# Mutations in a minibinder against a bacterial type 11 methyltransferase

The binder covers a surface of a bacterial type 11 methyltransferase made mostly of loops, where phenylalanines, histidines and small residues lie among charged side chains. The binder has 68 residues and meets this surface mainly with its β-strands. All structures and binding effects here are computed from modelled interfaces, not measured.

Target sequence: MLKEVGRKVIPLSIARPLQGIVNLSKPERHECNLCGHSGRFLPFGSPPRRGAACAKCDSKERHRLVALWVNDNASVVDGARILHFAPERFLESVFRSRAGEYRSADLFPGAAEIVLNIESIDLPDESVDLVVCAHVLEHVDDGKALREIHRILAPGGRALLLFPIVEGWDHTYENPAHTSTADRIRYFGQADHVRMFGRDVRDRIAEAGFTLTEFTAEEPNVARYGLLRGEKIFIATKDA

Starting binder sequence: MKYKTIEMKDDKGDDVEVFFFRINGRVFVALYKDGIYRIYERYGISDKLFLDEFDTLDEVKEFLKQYQ

Here is the predicted structure of the unmutated complex.
């Protein structure tokens, strides 16, 4: 039993952050609209994106983008019945503080407050005012998920949808090697996304009955808050 | 320290046991396969950060105490 001490002179968790710091000859400087930090932002991701993470609170581009939308749309968020799929602490803190009722949901027990399958949501019709759904739809049957989100939203309710999109593609690509029903949700990097959305994701959202608007990361906010240029929140509204 | 576990198949069809720890709003995922626990912090579904690996669940729990 000698393996653990002798083999961990520099643990991977330490070596990887040190490698990132060494690669940062000119750190990005931004304002974090979640924690108020003004200064250095750090790379994050594989491959790393420069200026992706707030050096103080560790928020990422998408968290700061959503916070901007929330600040612009307080009347939609304040007092709302909010359901948040695949919760992230940064978004949870923003929505929970404003909601009339906040619940987090995940397919896997222990990952959120309640266990729900987004493809078949065990909640009543028209029982939710706002759904937050970041980077989930590329992992599930998005048609079923979108129809279920539409069903549970009250009239005039909204879903905030974030997902990777290739604007150069007319049509969404679905990876046929990952068609197994049991394997469609991947949290752990064992496979690529089931689906990579093209521009037609807008048609898919509309087909579920939504009116769609988009909130896009653009200047001057990209430079100020360290956003990912061109990243979008797709805001799907259920007609009143 | 509370956690939940589920058994899954990975992309190659191999058995994997998955542990979810929720600590102060952070979600940690331990994947157990072939005698090794690999620990990640999950930032939603799409982003995760590898943190460390251990031979036992008790070591995982001890490591995660820094986030309590």
């Amino acid at each position: 039993m000698l393996k653990e001490v002798g083999r961990k002179v520099i643990p991977l968790s330490i070596a990887r952050p040190l490698q990132g710091i060494v690669n940062l000859s000119k750190p990005e400087r931004h304002e974090c609209n979640l924690c108020g930090h003004s200064g250095r932002f750090l790379p994050f991701g594989s491959p790393p994106r420069r200026g992706a993470a707030c050096a103080k609170c560790d928020s990422k581009e998408r968290h700061r983008l959503v916070a901007l939308w929330v600040n612009d749309n307080a009347s939609v968020v304040d007092g709302a019945r909010i359901l948040h799929f695949a919760p992230e602490r940064f978004l949870e803190s923003v929505f929970r503080s404003r909601a009339g009722e906040y619940r987090s949901a995940d397919l896997f027990p222990g990952a959120a407050e309640i266990v729900l399958n987004i493809e078949s949501i065990d909640l009543p019709d028209e029982s939710v005012d706002l759904v937050v759904c970041a980077h989930v739809l590329e992992h599930v049957d998005d048609g079923k998920a979108l129809r279920e989100i539409h069903r549970i939203l009250a009239p005039g309710g909204r879903a905030l949808l974030l997902f990777p999109i290739v604007e150069g593609w007319d049509h969404t690509y679905e990876n046929p090697a990952h068609t197994s029903t049991a394997d469609r949700i991947r949290y752990f990097g064992q496979a690529d996304h089931v689906r990579m959305f093209g521009r037609d994701v807008r048609d898919r959202i509309a087909e579920a009955g939504f009116t769609l608007t988009e909130f896009t990361a653009e200047e001057p906010n990209v430079a100020r808050y360290g956003l990912l240029r061109g990243e979008k929140i797709f805001i799907a509204t259920k007609d009143a | 320290m509370k956690y939940k576990t589920i058994e899954m198949k990975d992309d190659k069809g191999d058995d994997v046991e998955v542990f979810f720890f929720r600590i102060n709003g952070r979600v940690f995922v331990a994947l157990y396969k072939d005698g090794i626990y690999r620990i990640y912090e999950r930032y939603g579904i799409s982003d995760k950060l590898f943190l460390d690996e251990f031979d036992t669940l008790d070591e995982v729990k001890e490591f995660l105490k820094q986030y309590q």

Each design mutates the best design so far, which at first is the starting binder.

## K4E/F20H/S46G/F54E

Binder Lys4 rests on target Pro109 and Gly110, Phe20 on target Phe108, Gly110, Ala111 and Phe188, and Ser46 on target His135. Binder Phe54 has no steady contact. Together, the mutations are predicted to leave binding about the same, and they are not kept.

The pose shifts, although Glu4 keeps the lysine's neighbours. His20 loses target Phe188, and Gly46 only grazes target His139 and Gln190. The interface seems able to absorb some rearrangement.

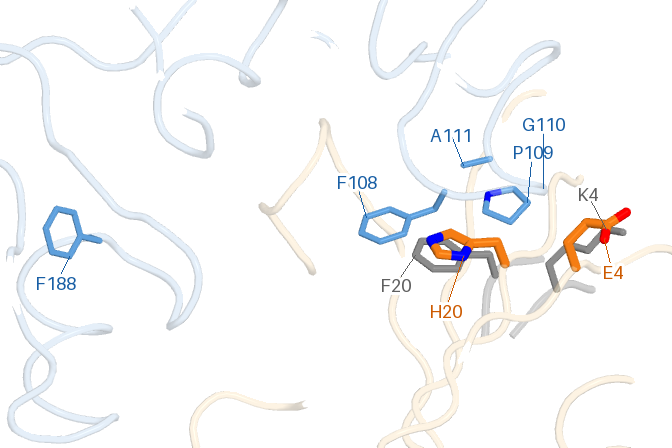
F20H and K4E beside target Phe108, Pro109, Gly110, Ala111 and Phe188, with old side chains gray, new ones orange and target residues blue. In every panel, a dashed line is a polar contact in that particular model; the text counts only contacts that most of the models share.

## R42W

Binder Arg42, on strand 4, forms a salt bridge with target Asp106. The R42W variant's predicted affinity sinks far below that of the best design so far.

The variant cannot be placed reliably on the target. Tryptophan is neutral and bulky, so both lost charge pairing and crowding are plausible causes.

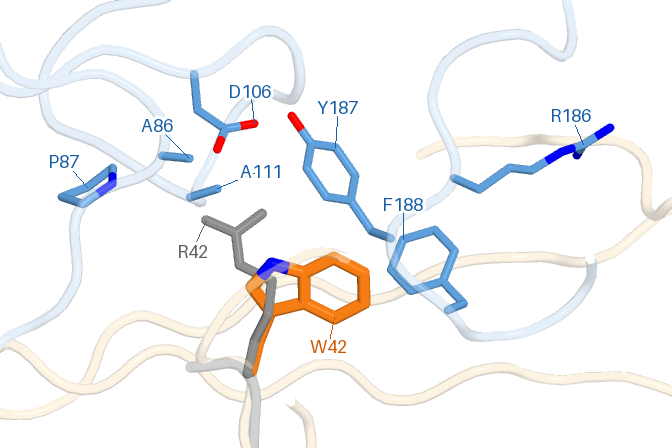
R42W laid onto the earlier design's pose, near target Pro87, Asp106 and Tyr187.

## R22W/V29Y/L31V/L51Y

Binder Arg22, on strand 2, pairs with target Glu92, touches Ala112 and lies near the like-charged Arg96. Binder Val29 and Leu31 meet target Phe188, while Leu51 has no steady partner. The binder bearing these mutations is predicted to stick far worse than the best design so far.

No dependable pose emerges. Losing the salt bridge or crowding the strands with large rings could be responsible, but the effects cannot be separated.

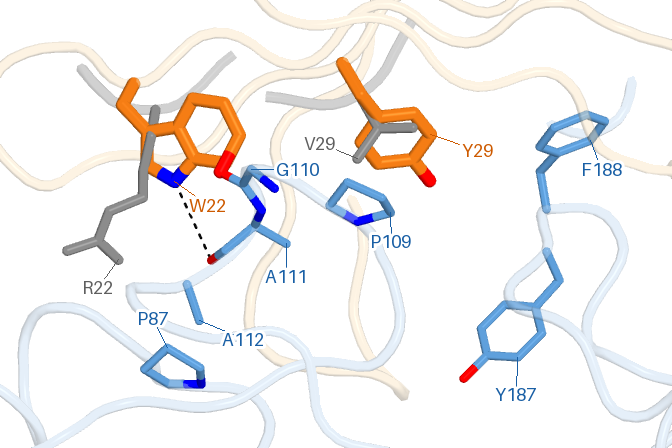
R22W and V29Y with target Pro87, Ala111, Ala112, Tyr187 and Phe188.

## V27W

Binder Val27, on strand 3, sits against target Ala111. Tryptophan here is predicted to hurt binding.

The resulting pose is uncertain. A likely explanation is that a space suited to valine has too little room for an indole ring.

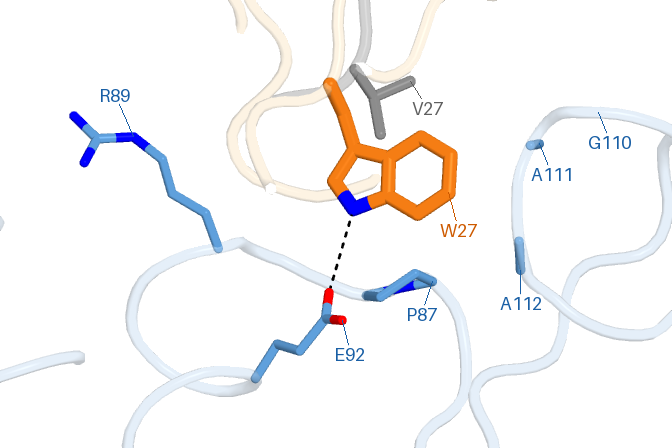
V27W with target Pro87, Arg89, Glu92 and Ala111.

## D10E/R22F/L51M/D55N

Of these binder residues, only Arg22, the partner of target Glu92, makes steady contact. The variant's computed affinity falls far below that of the best design so far.

Its placement is unresolved. Both designs with an aromatic residue at position 22 fare badly, which suggests that the salt bridge matters, although neither isolates it.

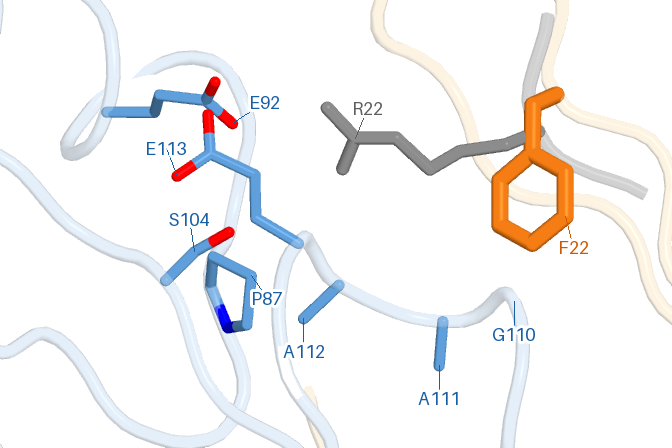
R22F with target Glu92, Ser104, Ala112 and Glu113.

## K4N/D11Y/V27I/V29I

Binder Lys4 lies on target Pro109 and Gly110, and loop residue Asp11 brushes target Gln190. Binder Val27 and Val29 meet target Ala111 and Phe188, respectively. With these mutations, the binder is expected to hold less well than the best design so far.

Asn4 adds a hydrogen bond to the target's Gly110 backbone, Tyr11 skims target Phe188 and Gln190, and Ile27 stays on target Ala111. Binder Leu51 reaches target Leu12. However, binder Ile29 and Lys48 lose contact with target Phe188, which may outweigh the gains.

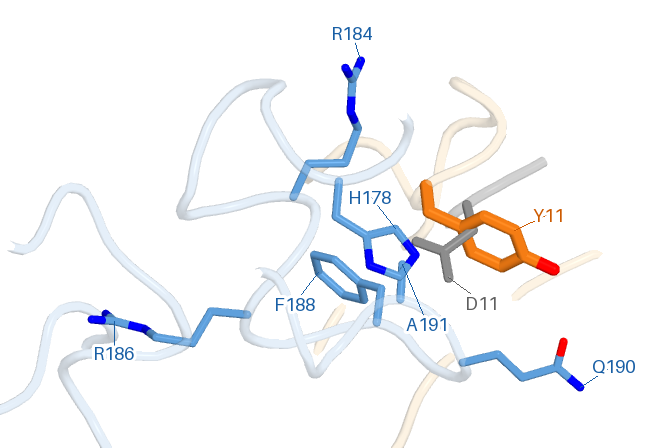
D11Y with target Arg186, Phe188 and Gln190.

## R42M

Methionine replaces binder Arg42, the partner of target Asp106, with a flexible but uncharged side chain. The mutation is predicted to hurt binding greatly.

No trustworthy pose is found. Because methionine is slender, lost charge explains the results at this position better than bulk does.

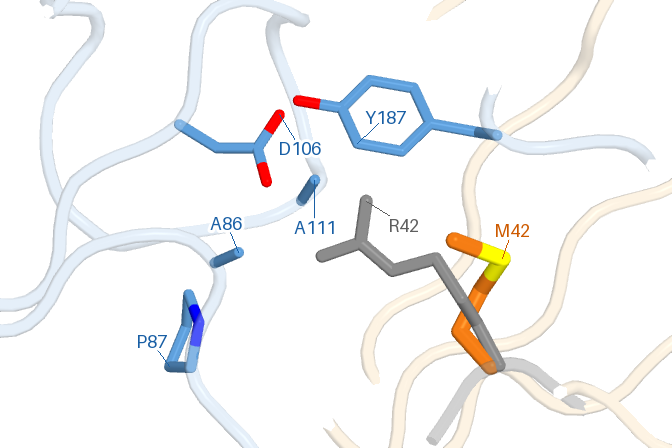
R42M laid onto the earlier design's pose, near target Ala86, Pro87 and Asp106.

## R42I

Isoleucine puts a shorter, branched hydrocarbon where binder Arg42 reaches target Asp106. The R42I variant's modelled affinity drops far below that of the best design so far.

The pose is again uncertain. Three differently shaped neutral residues share this result, pointing to the salt bridge as an anchor.

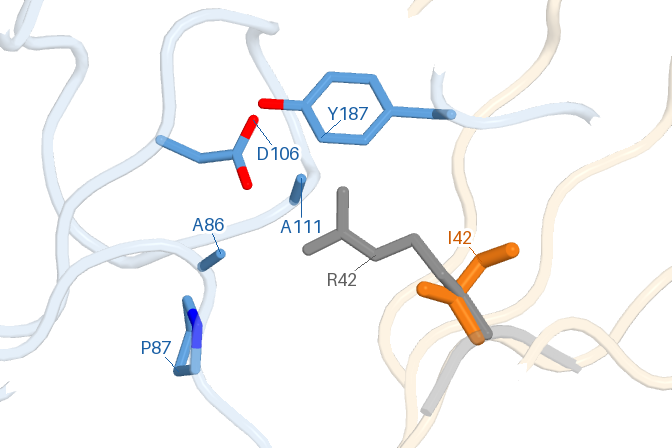
R42I laid onto the earlier design's pose, near target Asp106, Ala111 and Tyr187.

## G44T

Binder Gly44, on strand 4, makes only glancing contact with target Ala86 and Glu88. The binder bearing G44T is predicted to stick far better than the best design so far, and the mutation is carried forward.

Thr44 settles against target His135. It probably fills space that glycine leaves empty, and its β-branched side chain may also steady the strand.

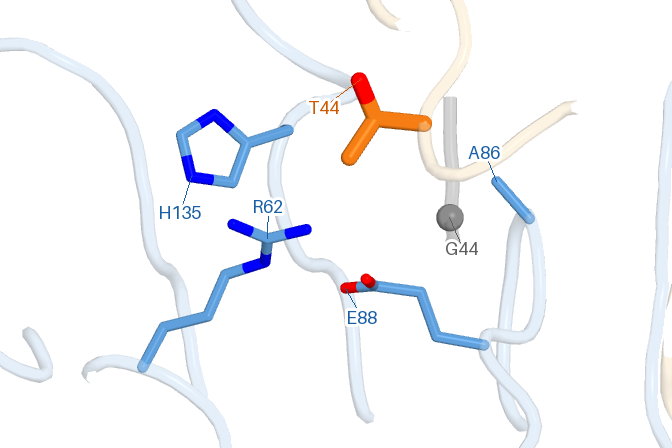
G44T with target Arg62, Ala86, Glu88 and His135.

## K4L/F20L/Y43F/F54E

In the G44T design, binder Lys4 and Phe20 together cover the target loop from Phe108 to Ala111. Binder Tyr43 touches target Phe44, and binder Phe54 has no steady contact. This combination is predicted to weaken binding severely.

The binder has no reliable placement. Poorer packing on the target loop or loss of the tyrosine hydroxyl might contribute, but no single mutation can be blamed.

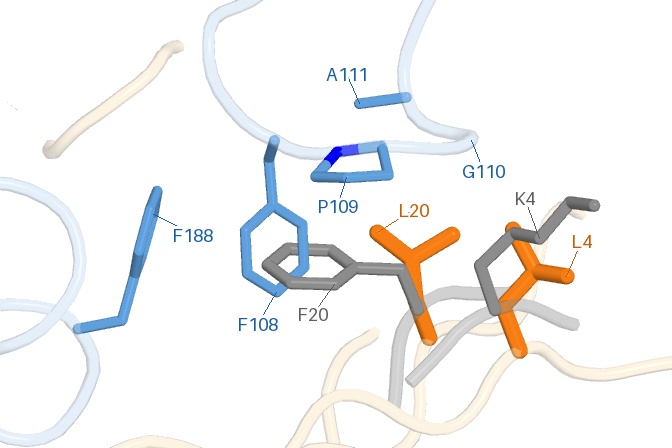
F20L and K4L with target Phe108, Pro109, Gly110, Ala111 and Phe188.

## D11K with Thr44

Binder Asp11 now lies against target Gly189. The D11K variant's predicted affinity stays about level with the best design so far, so aspartate remains.

Lys11 touches target Gln190, and binder Lys9 gains contact with target Arg186. Neither residue at position 11 forms a salt bridge, which may be why reversing the charge matters little.

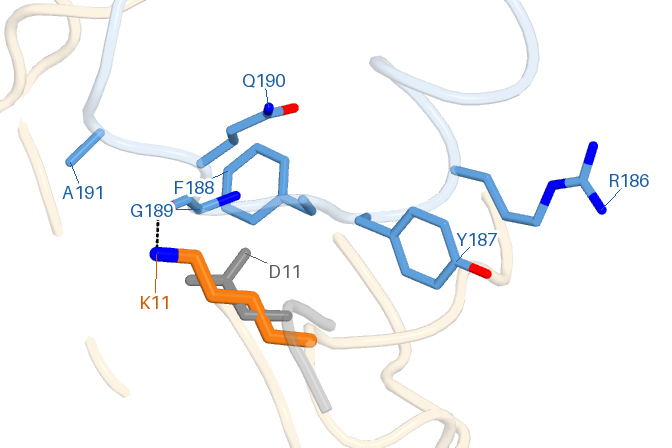
D11K with target Arg186, Gly189 and Gln190.

## L31K/Y43E/K48L

Binder Leu31 and Lys48 both lean on target Phe188, while Tyr43 meets target Phe44. The binder bearing these mutations is expected to stick better than the best design so far, and all three are carried forward.

Glu43 keeps the Phe44 contact and forms salt bridges with target Lys60 and Arg62, despite the nearby negative charge of target Glu88. Lys31 hydrogen-bonds to the backbone of target Phe188, and Leu48 rests against that residue. Binder Ile45 loses target Val136. Pairing an acid with the basic patch is a plausible source of the gain, though Y43E is not tested alone.

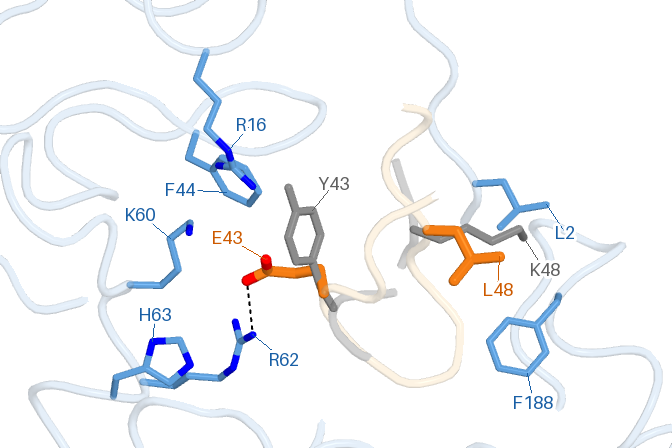
Y43E and K48L with target Phe44, Lys60, Arg62 and Phe188.

## D11K with Lys31, Glu43, Thr44 and Leu48

In the updated design, binder Asp11 touches target Gln190. Swapping it for lysine makes little difference to predicted binding, and the mutation is not kept.

Lys11 only grazes target Asp192, apparently without forming a useful charge pair.

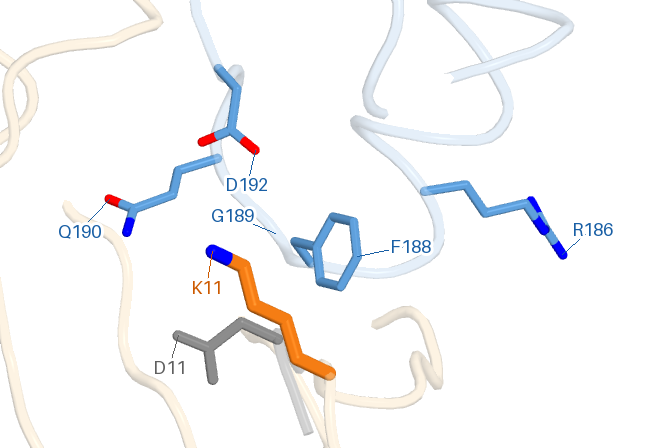
D11K with target Gly189, Gln190 and Asp192.

## T5S/E7I/D11K/D47E

Binder Thr5 and Glu7, on strand 1, and Asp47, on strand 5, have no steady target contacts, while Asp11 meets target Gln190. The variant's predicted affinity rises above that of the best design so far, and all four mutations are kept.

Ser5 and Ile7 still lack steady partners, and Lys11 touches target Gln190. Glu47 reaches target Phe44, while binder Glu43 adds packing against target Lys60 and a backbone hydrogen bond with Arg62. Binder Val29 loses target Phe188. A closer fit around target Phe44 may explain the gain. Since D11K alone is neutral, at least one other mutation appears necessary.

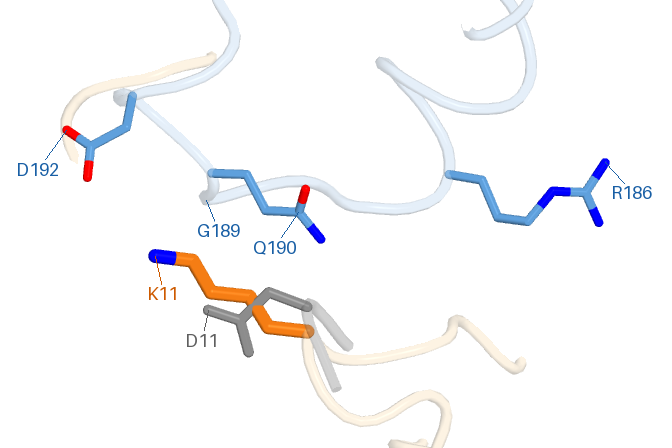
D11K with target Arg186, Gly189, Gln190 and Asp192.

## N24D

Binder Asn24 sits in a loop that brushes target Arg89. The binder bearing N24D is predicted to stick about as well as the best design so far, and asparagine stays.

Asp24 likewise only skims Arg89, and binder Val18 regains contact with target Phe188. The opposite charges probably meet too loosely to help.

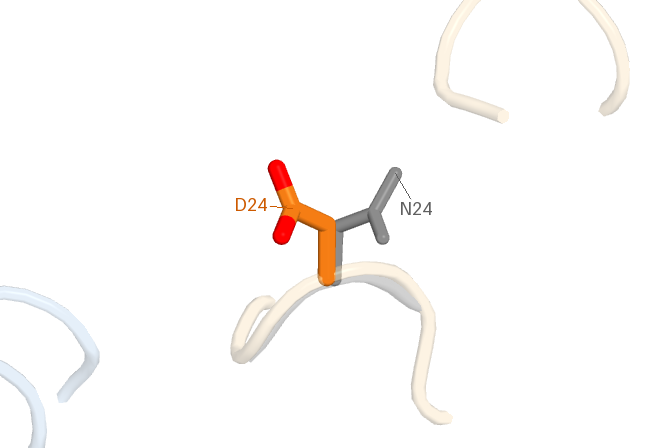
N24D, with no target residue close enough to be drawn.

## T5S/E7I/D11K/L31K/Y43E/G44T/D47E/K48L

The best design overall carries these eight mutations. It is predicted to bind far better than the starting binder, and its interface is modelled with confidence.

Final binder sequence: MKYKSIIMKDKKGDDVEVFFFRINGRVFVAKYKDGIYRIYERETISELLFLDEFDTLDEVKEFLKQYQ

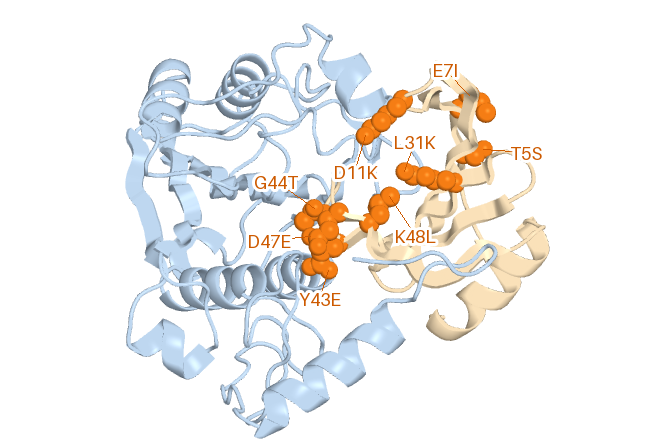
The final complex, with the target pale blue, the binder pale orange and side chains that differ from the start as orange spheres.

## What this target wants from a binder

The predictions favor an interface built around binder strand 4. The clearest evidence supports arginine at position 42, opposite target Asp106, and threonine at 44, against target His135. Glutamate at 43, facing target Lys60 and Arg62, and at 47, against target Phe44, also appears favorable, though only within combined mutations.

Elsewhere, the favored design covers the target loop from Phe108 to Ala111 with binder Lys4 and the hydrophobic Ile6, Met8, Phe20 and Val27. Met8 also meets target Phe188, and binder Arg22 pairs with target Glu92. The charge changes tried alone at binder positions 11 and 24 offer little.

The predictions argue against hydrophobic replacements for Arg42, glycine at 44 and tryptophan at 27, and, less certainly, against trading Arg22 for an aromatic residue.